Researcher: The target is a bacterial KilA-N DNA-binding domain-containing protein.

Target sequence: MKKTAVIPIERIEKSILVIRSKKVMIDADLAVLYGVTTKRLNEQVKRNKGRFPEDFMFKLTKREKQEVVAKCDHLSRLKFSPVLPNAFTEHGAVMLASVLNSKRAIETSLLVVRAFVRLREILSTHKELASKLKELELRIETHDEQIMAIFEAINQLLTPPEKPIKKIGFIVGE

Starting binder sequence: SSAEELIRLFKALTPSEQQYVIGEILEILEKHKGRKVKKLAKKDKEKAKRYKEKMDEIMDNIQNSEDYLDAFIYKVLD

Modeller: The structures and effects discussed here are all predicted by a model, and none is measured.

Researcher: The first round makes Ser16Ala + Asp60Arg in the binder. Ser16 hydrogen-bonds to the backbone of target Glu13, while Asp60 forms a salt bridge with target Arg63 but lies near target Glu67. What happens?

Modeller: Computed binding goes up, and this becomes the template, the design on which further edits are made. Ala16 still rests against Glu13, without the hydrogen bond. Arg60 lies against Arg63 despite their like charges, and binder Asn64 gains a hydrogen bond to Glu67. Less repulsion from Glu67 may help, as may alanine's preference for helices.

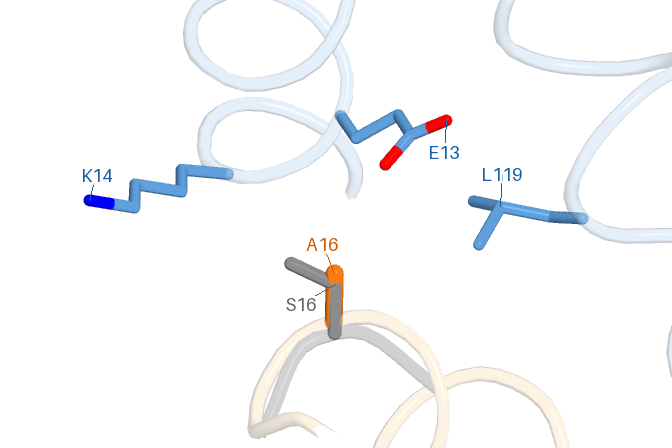
Ser16Ala beside target Glu13, Lys14 and Leu119, with the old side chain gray, the new one orange and target residues blue. Only one of the repeated predictions is pictured each time, with dashes for its possible hydrogen bonds; some don't hold up in repeat predictions, and the text doesn't count them.

Researcher: What about Ile25Tyr + Asn61Tyr? Ile25 sits against target Leu133 and Leu136, and Asn61 only grazes target Asn155.

Modeller: The pair is predicted to impair binding, so it is dropped. Each tyrosine keeps its predecessor's partners, while binder Tyr20 loses target Leu123. A bulky ring at 25 may fit the leucine patch less well.

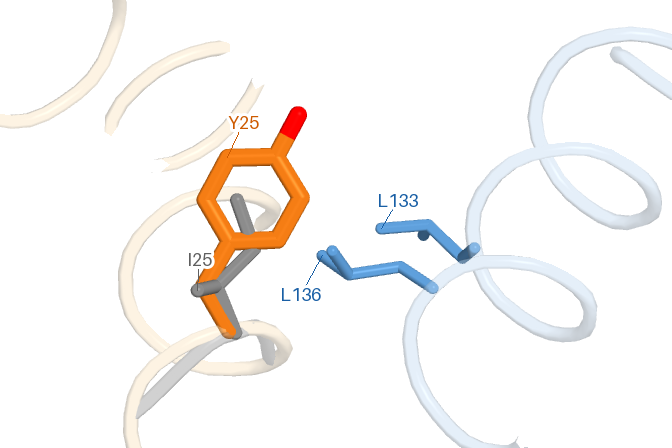
Ile25Tyr with target Leu133 and Leu136.

Researcher: Next is His32Tyr + Asn61Met. His32, in the binder's second helix, touches target Ile140 and hydrogen-bonds to target Asp144. Asn61 has only its faint contact.

Modeller: This is predicted to boost binding, and both edits enter the template. Tyr32 keeps those partners, reaches target Ile147 and adds a hydrogen bond to the Asp144 backbone. Binder Glu57 also gains a salt bridge to target Arg63. Met61 makes no lasting contact, so the likelier contributor is tyrosine, whose ring and hydroxyl suit a partly greasy, partly polar site.

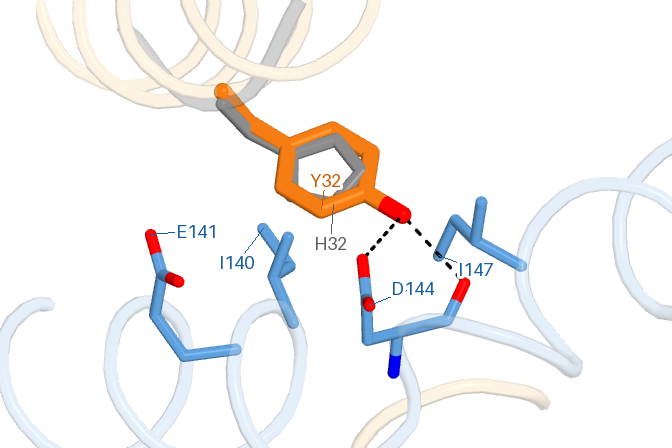
His32Tyr among target Ile140, Glu141, Asp144 and Ile147.

Researcher: And Glu27Gln + Leu77Met? Glu27 pairs with target Lys23, and Leu77 lies against target Glu135, Leu136 and Arg139.

Modeller: Computed binding is about the same, and the template stays. Gln27 trades the salt bridge for a hydrogen bond to the backbone of target Ser21, which may compensate. Met77 preserves most of leucine's contacts.

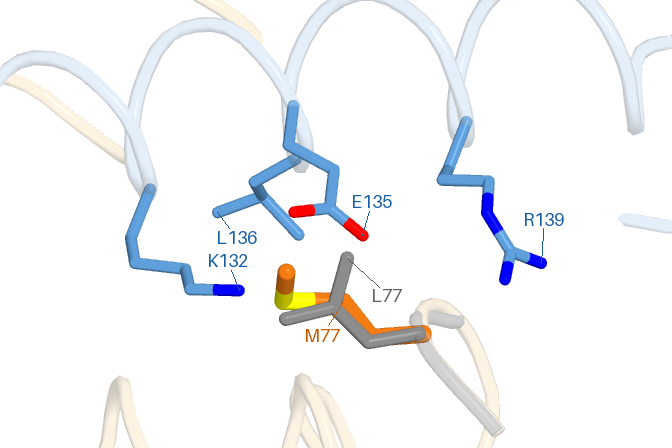
Leu77Met beside target Lys132, Glu135, Leu136 and Arg139.

Researcher: How does Ile58Phe + Tyr68Phe fare? Ile58 touches target Met148 and Phe151. Tyr68 meets target Ile154 and Leu158 and hydrogen-bonds to target Asn155.

Modeller: Predicted binding hardly moves, so neither is kept. Phe58 extends to target Glu152 and Asn155, while Phe68 gains Phe151 but loses the hydrogen bond. Binder Tyr32 also loses a bond to target Asp144, so gains and losses may cancel.

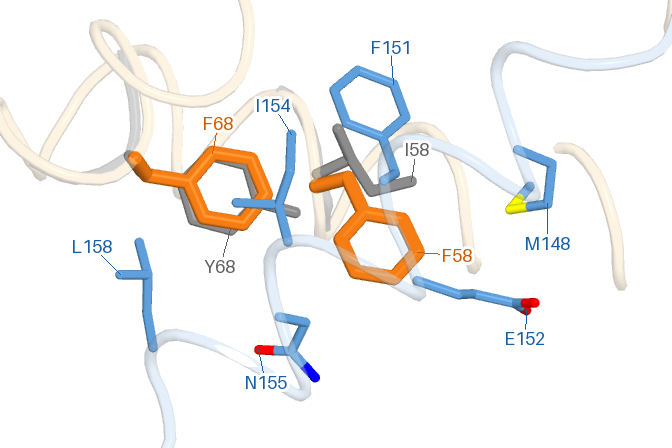
Ile58Phe + Tyr68Phe with target Met148, Phe151, Ile154, Asn155 and Leu158.

Researcher: Suppose we combine Glu27Gln + Ile58Phe, changing the partner of target Lys23 and the residue against target Met148 and Phe151?

Modeller: Computed binding stays level, leaving the template unchanged. Gln27 again bonds to target Ser21 and Phe58 covers more surface, but binder Phe72 loses target Leu136. The contacts seem to be redistributed without net benefit.

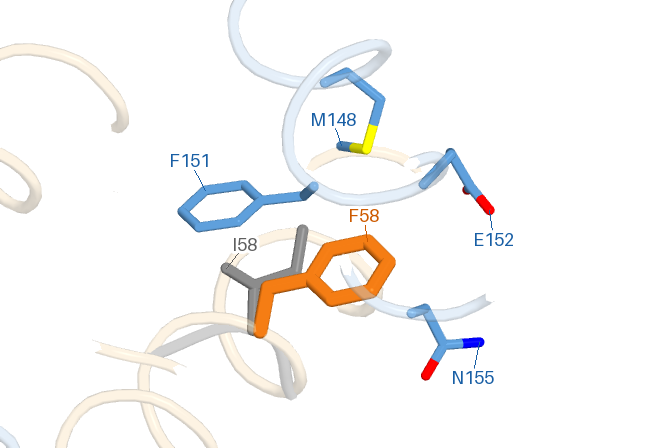
Ile58Phe against target Met148, Phe151, Glu152 and Asn155.

Researcher: What of Leu6Tyr + Leu26His? Leu6, in the first helix, touches target Lys132, and Leu26 rests on Ser21 in a target loop.

Modeller: Computed binding goes down sharply, and the pair is discarded. Yet Tyr6 adds target Leu129, and His26 adds a hydrogen bond to Ser21. Binder Asn64 does lose target Glu67, but the contacts do not readily explain so large a fall.

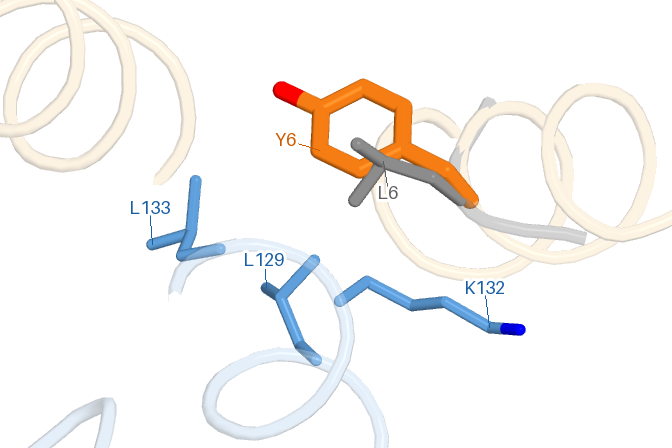
Leu6Tyr near target Leu129, Lys132 and Leu133.

Researcher: This round is Lys52Glu + Ile58Phe, both in the third helix. Lys52 has no stable partner on the target, and Ile58 meets target Met148 and Phe151.

Modeller: Binding is predicted to be essentially unchanged, so the template stands. Glu52 finds no partner either. Phe58 again widens its contacts while binder Tyr32 loses a bond to target Asp144, suggesting that the larger ring is tolerated but adds little overall.

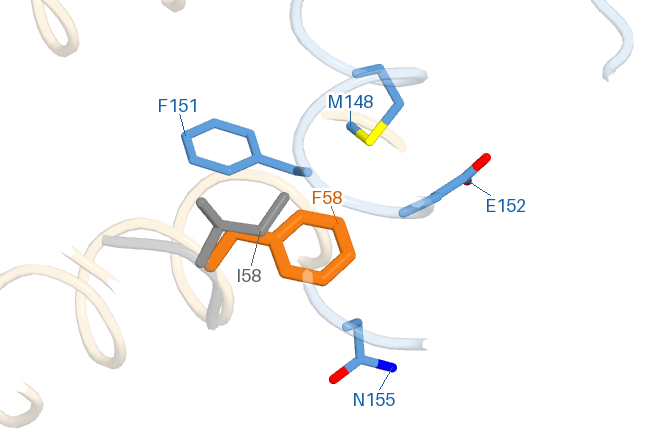
Ile58Phe with target Met148, Phe151, Glu152 and Asn155.

Researcher: And Leu6Tyr + Tyr51Phe? Leu6 lies on target Lys132, and Tyr51 on target Met148.

Modeller: These are predicted to diminish binding and are left out. Tyr6 again reaches target Leu129, and Phe51 keeps Met148, but binder Met55 loses Met148 and binder Glu30 loses target Ser21. Both pairs containing Tyr6 fare poorly, which casts suspicion on it without isolating it.

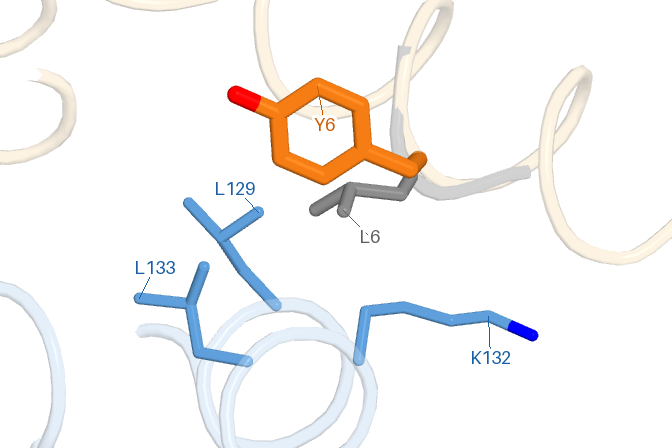
Leu6Tyr beside target Leu129, Lys132 and Leu133.

Researcher: What follows from Glu24Ile + Leu26Tyr? Glu24 forms a salt bridge with target Lys23 and touches target Leu123. Leu26 sits on target Ser21.

Modeller: Binding is predicted to be greatly impaired, so neither is adopted. Ile24 gains target Leu133 but gives up the salt bridge. Tyr26 only brushes Ser21, and binder Glu30 loses it too. Both edits may loosen the hold on this stretch of the target.

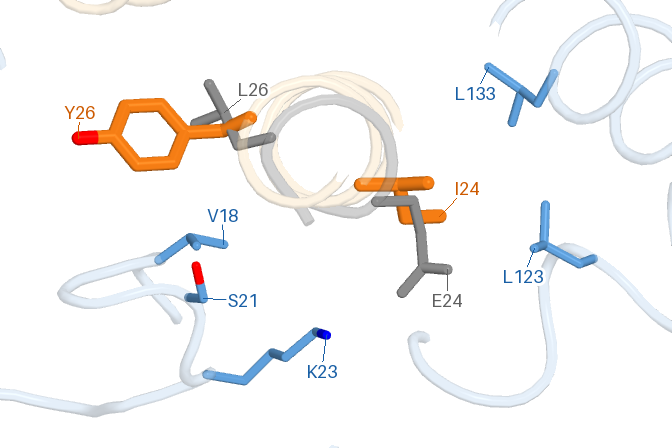
Glu24Ile + Leu26Tyr with target Val18, Ser21, Lys23, Leu123 and Leu133.

Researcher: How about Leu26Ile + Ile28Lys? The old residues touch target Ser21 and Glu137, respectively.

Modeller: Computed binding goes far down, and the template is retained. Lys28 gains a salt bridge to Glu137, but Ile26 scarcely reaches Ser21, and binder Glu27 and Glu30 lose their bonds to target Lys23 and Ser21. Isoleucine branches closer to the backbone than leucine, so shape may matter at 26.

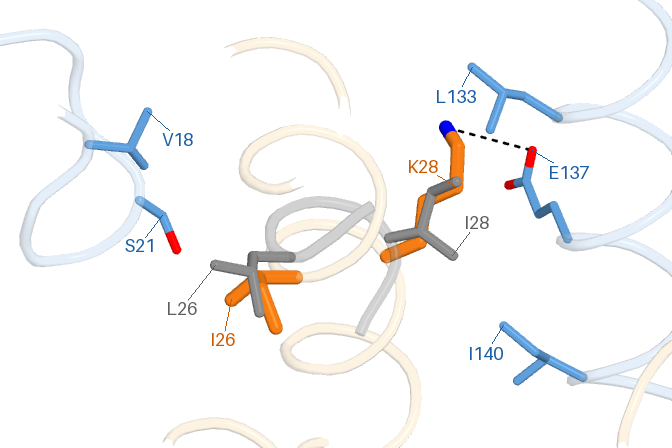
Leu26Ile + Ile28Lys with target Val18, Ser21, Leu133, Glu137 and Ile140.

Researcher: Next comes Tyr32His + Arg60Tyr. Tyr32 bonds to target Asp144 and touches target Ile140 and Ile147, while Arg60 lies against target Arg63 and Glu67.

Modeller: The pair is predicted to diminish binding greatly and is set aside. His32 keeps the three neighbours but neither hydrogen bond. Tyr60 touches only Glu67, and binder Glu57 loses its bridge to Arg63. This fits a role for the Tyr32 hydroxyl, though position 60 may share responsibility.

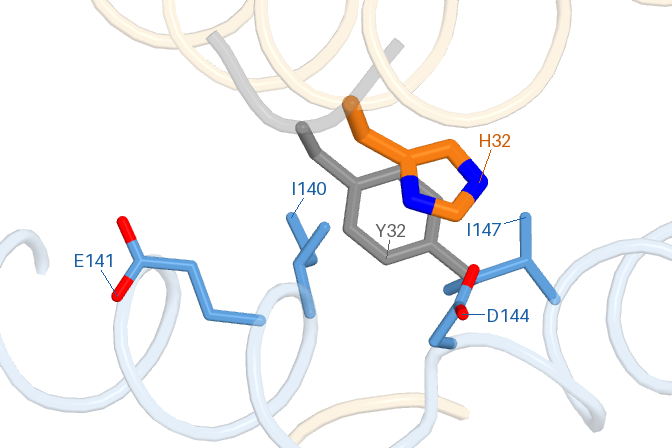
Tyr32His among target Ile140, Glu141, Asp144 and Ile147.

Researcher: And Leu9Gln + Tyr20Phe? Leu9 touches target Glu128 and Leu129. Tyr20 nestles among target Lys23, Leu119, Arg120, Ile122 and Leu123.

Modeller: There is little change in computed binding, and none to the template. Gln9 keeps only Leu129, while Phe20 keeps all of tyrosine's partners. At this site the ring probably matters more than the hydroxyl.

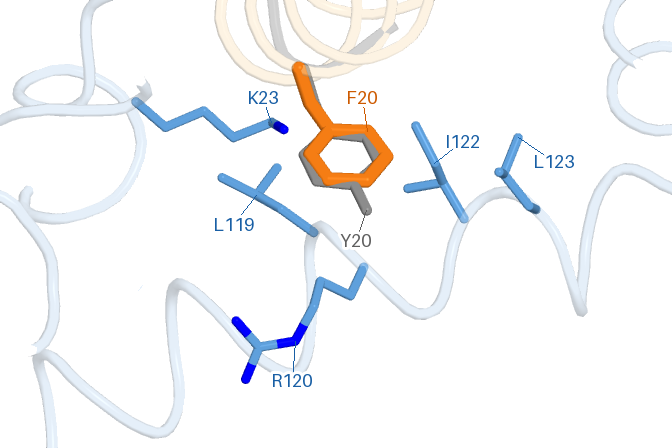
Tyr20Phe among target Lys23, Leu119, Arg120, Ile122 and Leu123.

Researcher: What does Glu17Met + Leu26Tyr do? Glu17 rests on target Ile122, and Leu26 on target Ser21.

Modeller: It sends computed binding steeply down and is not kept. Met17 retains Ile122, but Tyr26 has no lasting contact, and binder Glu27 and Glu30 lose their bonds to target Lys23 and Ser21. The recurring disruption there points toward position 26.

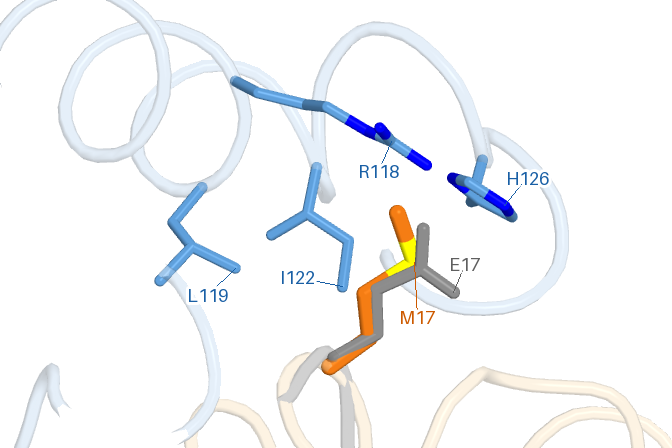
Glu17Met near target Arg118, Leu119, Ile122 and His126.

Researcher: Consider Leu26Ile + Leu29Met, where the leucines meet target Ser21 and Ile140, respectively.

Modeller: This is predicted to impair binding severely, so both leucines stay. Ile26 still touches Ser21 this time, Met29 only skims Ile140, and binder Asn64 loses its bond to target Glu67. These modest shifts explain the fall only partly, although every pair replacing Leu26 has had a similar result.

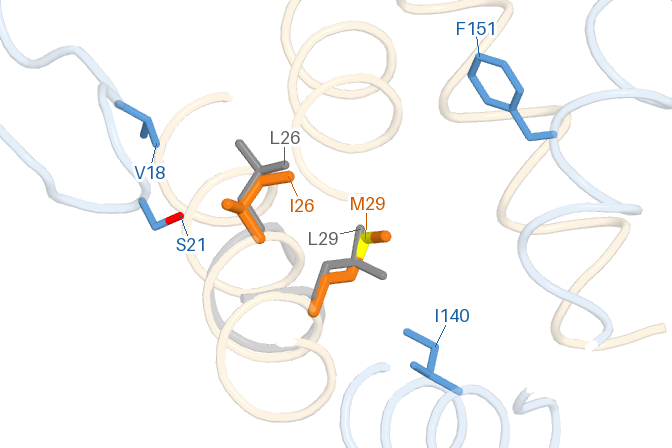
Leu26Ile + Leu29Met with target Val18, Ser21, Ile140 and Phe151.

Researcher: What about Ile25Val + Asn64Leu? Ile25 spans target Leu133 and Leu136, and Asn64 hydrogen-bonds to target Glu67 and Lys71.

Modeller: Computed binding goes down, and the edits are dropped. The shorter Val25 loses Leu133. Leu64 touches Glu67, but its side chain cannot hydrogen-bond to either charged partner. Either loss could account for the result.

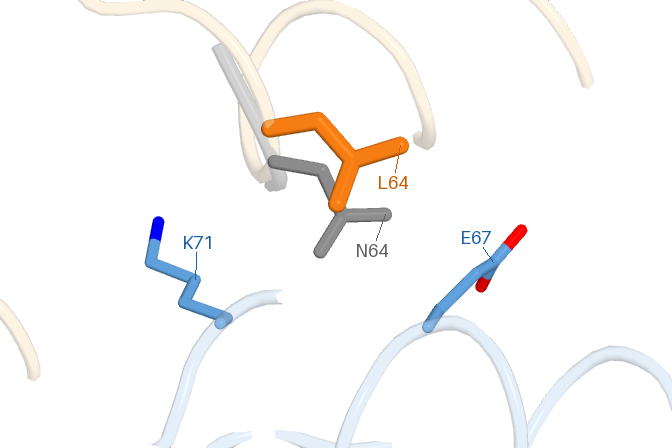
Asn64Leu beside target Glu67 and Lys71.

Researcher: And Glu27Ile + Tyr68Phe? Glu27 pairs with target Lys23, while Tyr68 bonds to target Asn155 and touches target Ile154 and Leu158.

Modeller: Together they are predicted to diminish binding sharply, so the template holds. Ile27 makes only glancing contact with target Ser21 and Lys23, and binder Glu30 loses Ser21. Phe68 exchanges Asn155 for target Phe151. Since Phe68 and Gln27 are each tolerated in other pairs, losing polarity at 27 is the likelier cause.

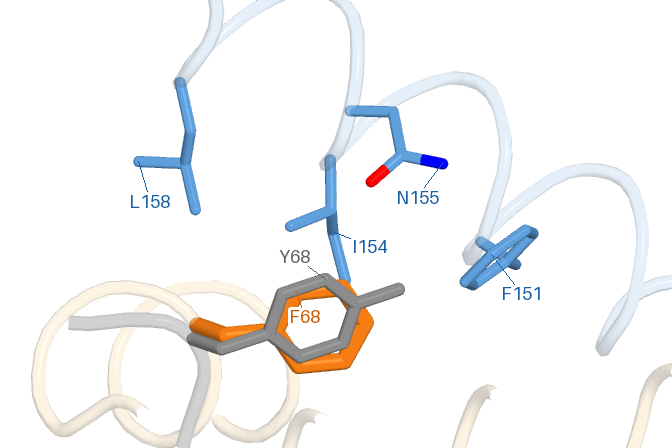
Tyr68Phe with target Phe151, Ile154, Asn155 and Leu158.

Researcher: How does Glu27Ser + Arg35Thr turn out? The old residues form salt bridges with target Lys23 and Glu141, respectively.

Modeller: Computed binding goes down, and neither is carried forward. Ser27 bonds to the backbone of target Ser21, as glutamine does, while Thr35 has no steady partner. Binder Leu26 and Glu30 also stop resting against Ser21. That, or losing both salt bridges, may be the cost.

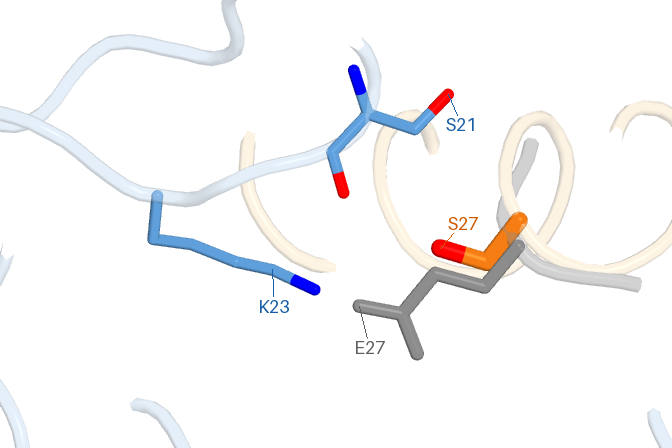
Glu27Ser near target Ser21 and Lys23.

Researcher: Which design is best overall?

Modeller: The template carrying Ser16Ala + His32Tyr + Asp60Arg + Asn61Met. Together these edits are predicted to improve binding greatly over the start, and the interface is modelled with confidence.

Final binder sequence: SSAEELIRLFKALTPAEQQYVIGEILEILEKYKGRKVKKLAKKDKEKAKRYKEKMDEIMRMIQNSEDYLDAFIYKVLD

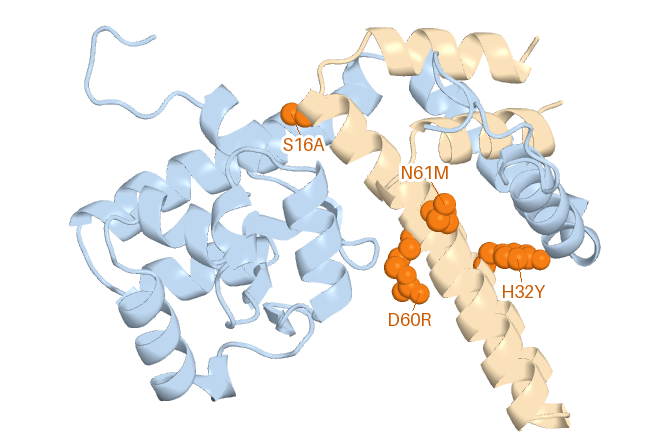
The whole final complex, with the target pale blue, the binder pale orange and side chains that differ from the start as orange spheres.

Researcher: So what does this target want from a binder?

Modeller: The predictions favor a hydrophobic face along the target's helical surface from Leu119 to Leu158. On the binder, that means an aromatic ring at 20, isoleucine at 25, and large greasy or aromatic side chains at 58, 68 and 72. They also favor polar partners alongside: Tyr32 for target Asp144, Asn64 for target Glu67 and Lys71, and probably Arg35 for target Glu141. Ala16 and Arg60 are favored as a pair.

The region facing target Ser21 and Lys23 looks especially sensitive. There the predictions favor keeping binder Leu26, Glu24 and Glu30, with glutamate or glutamine at 27. Because the edits come in pairs, these assignments are inferences. They argue against replacing Leu26, making 24, 27 or 64 hydrophobic, or putting tyrosine at 6 or 25. Extra contact alone, as with phenylalanine at 58, brings no predicted gain.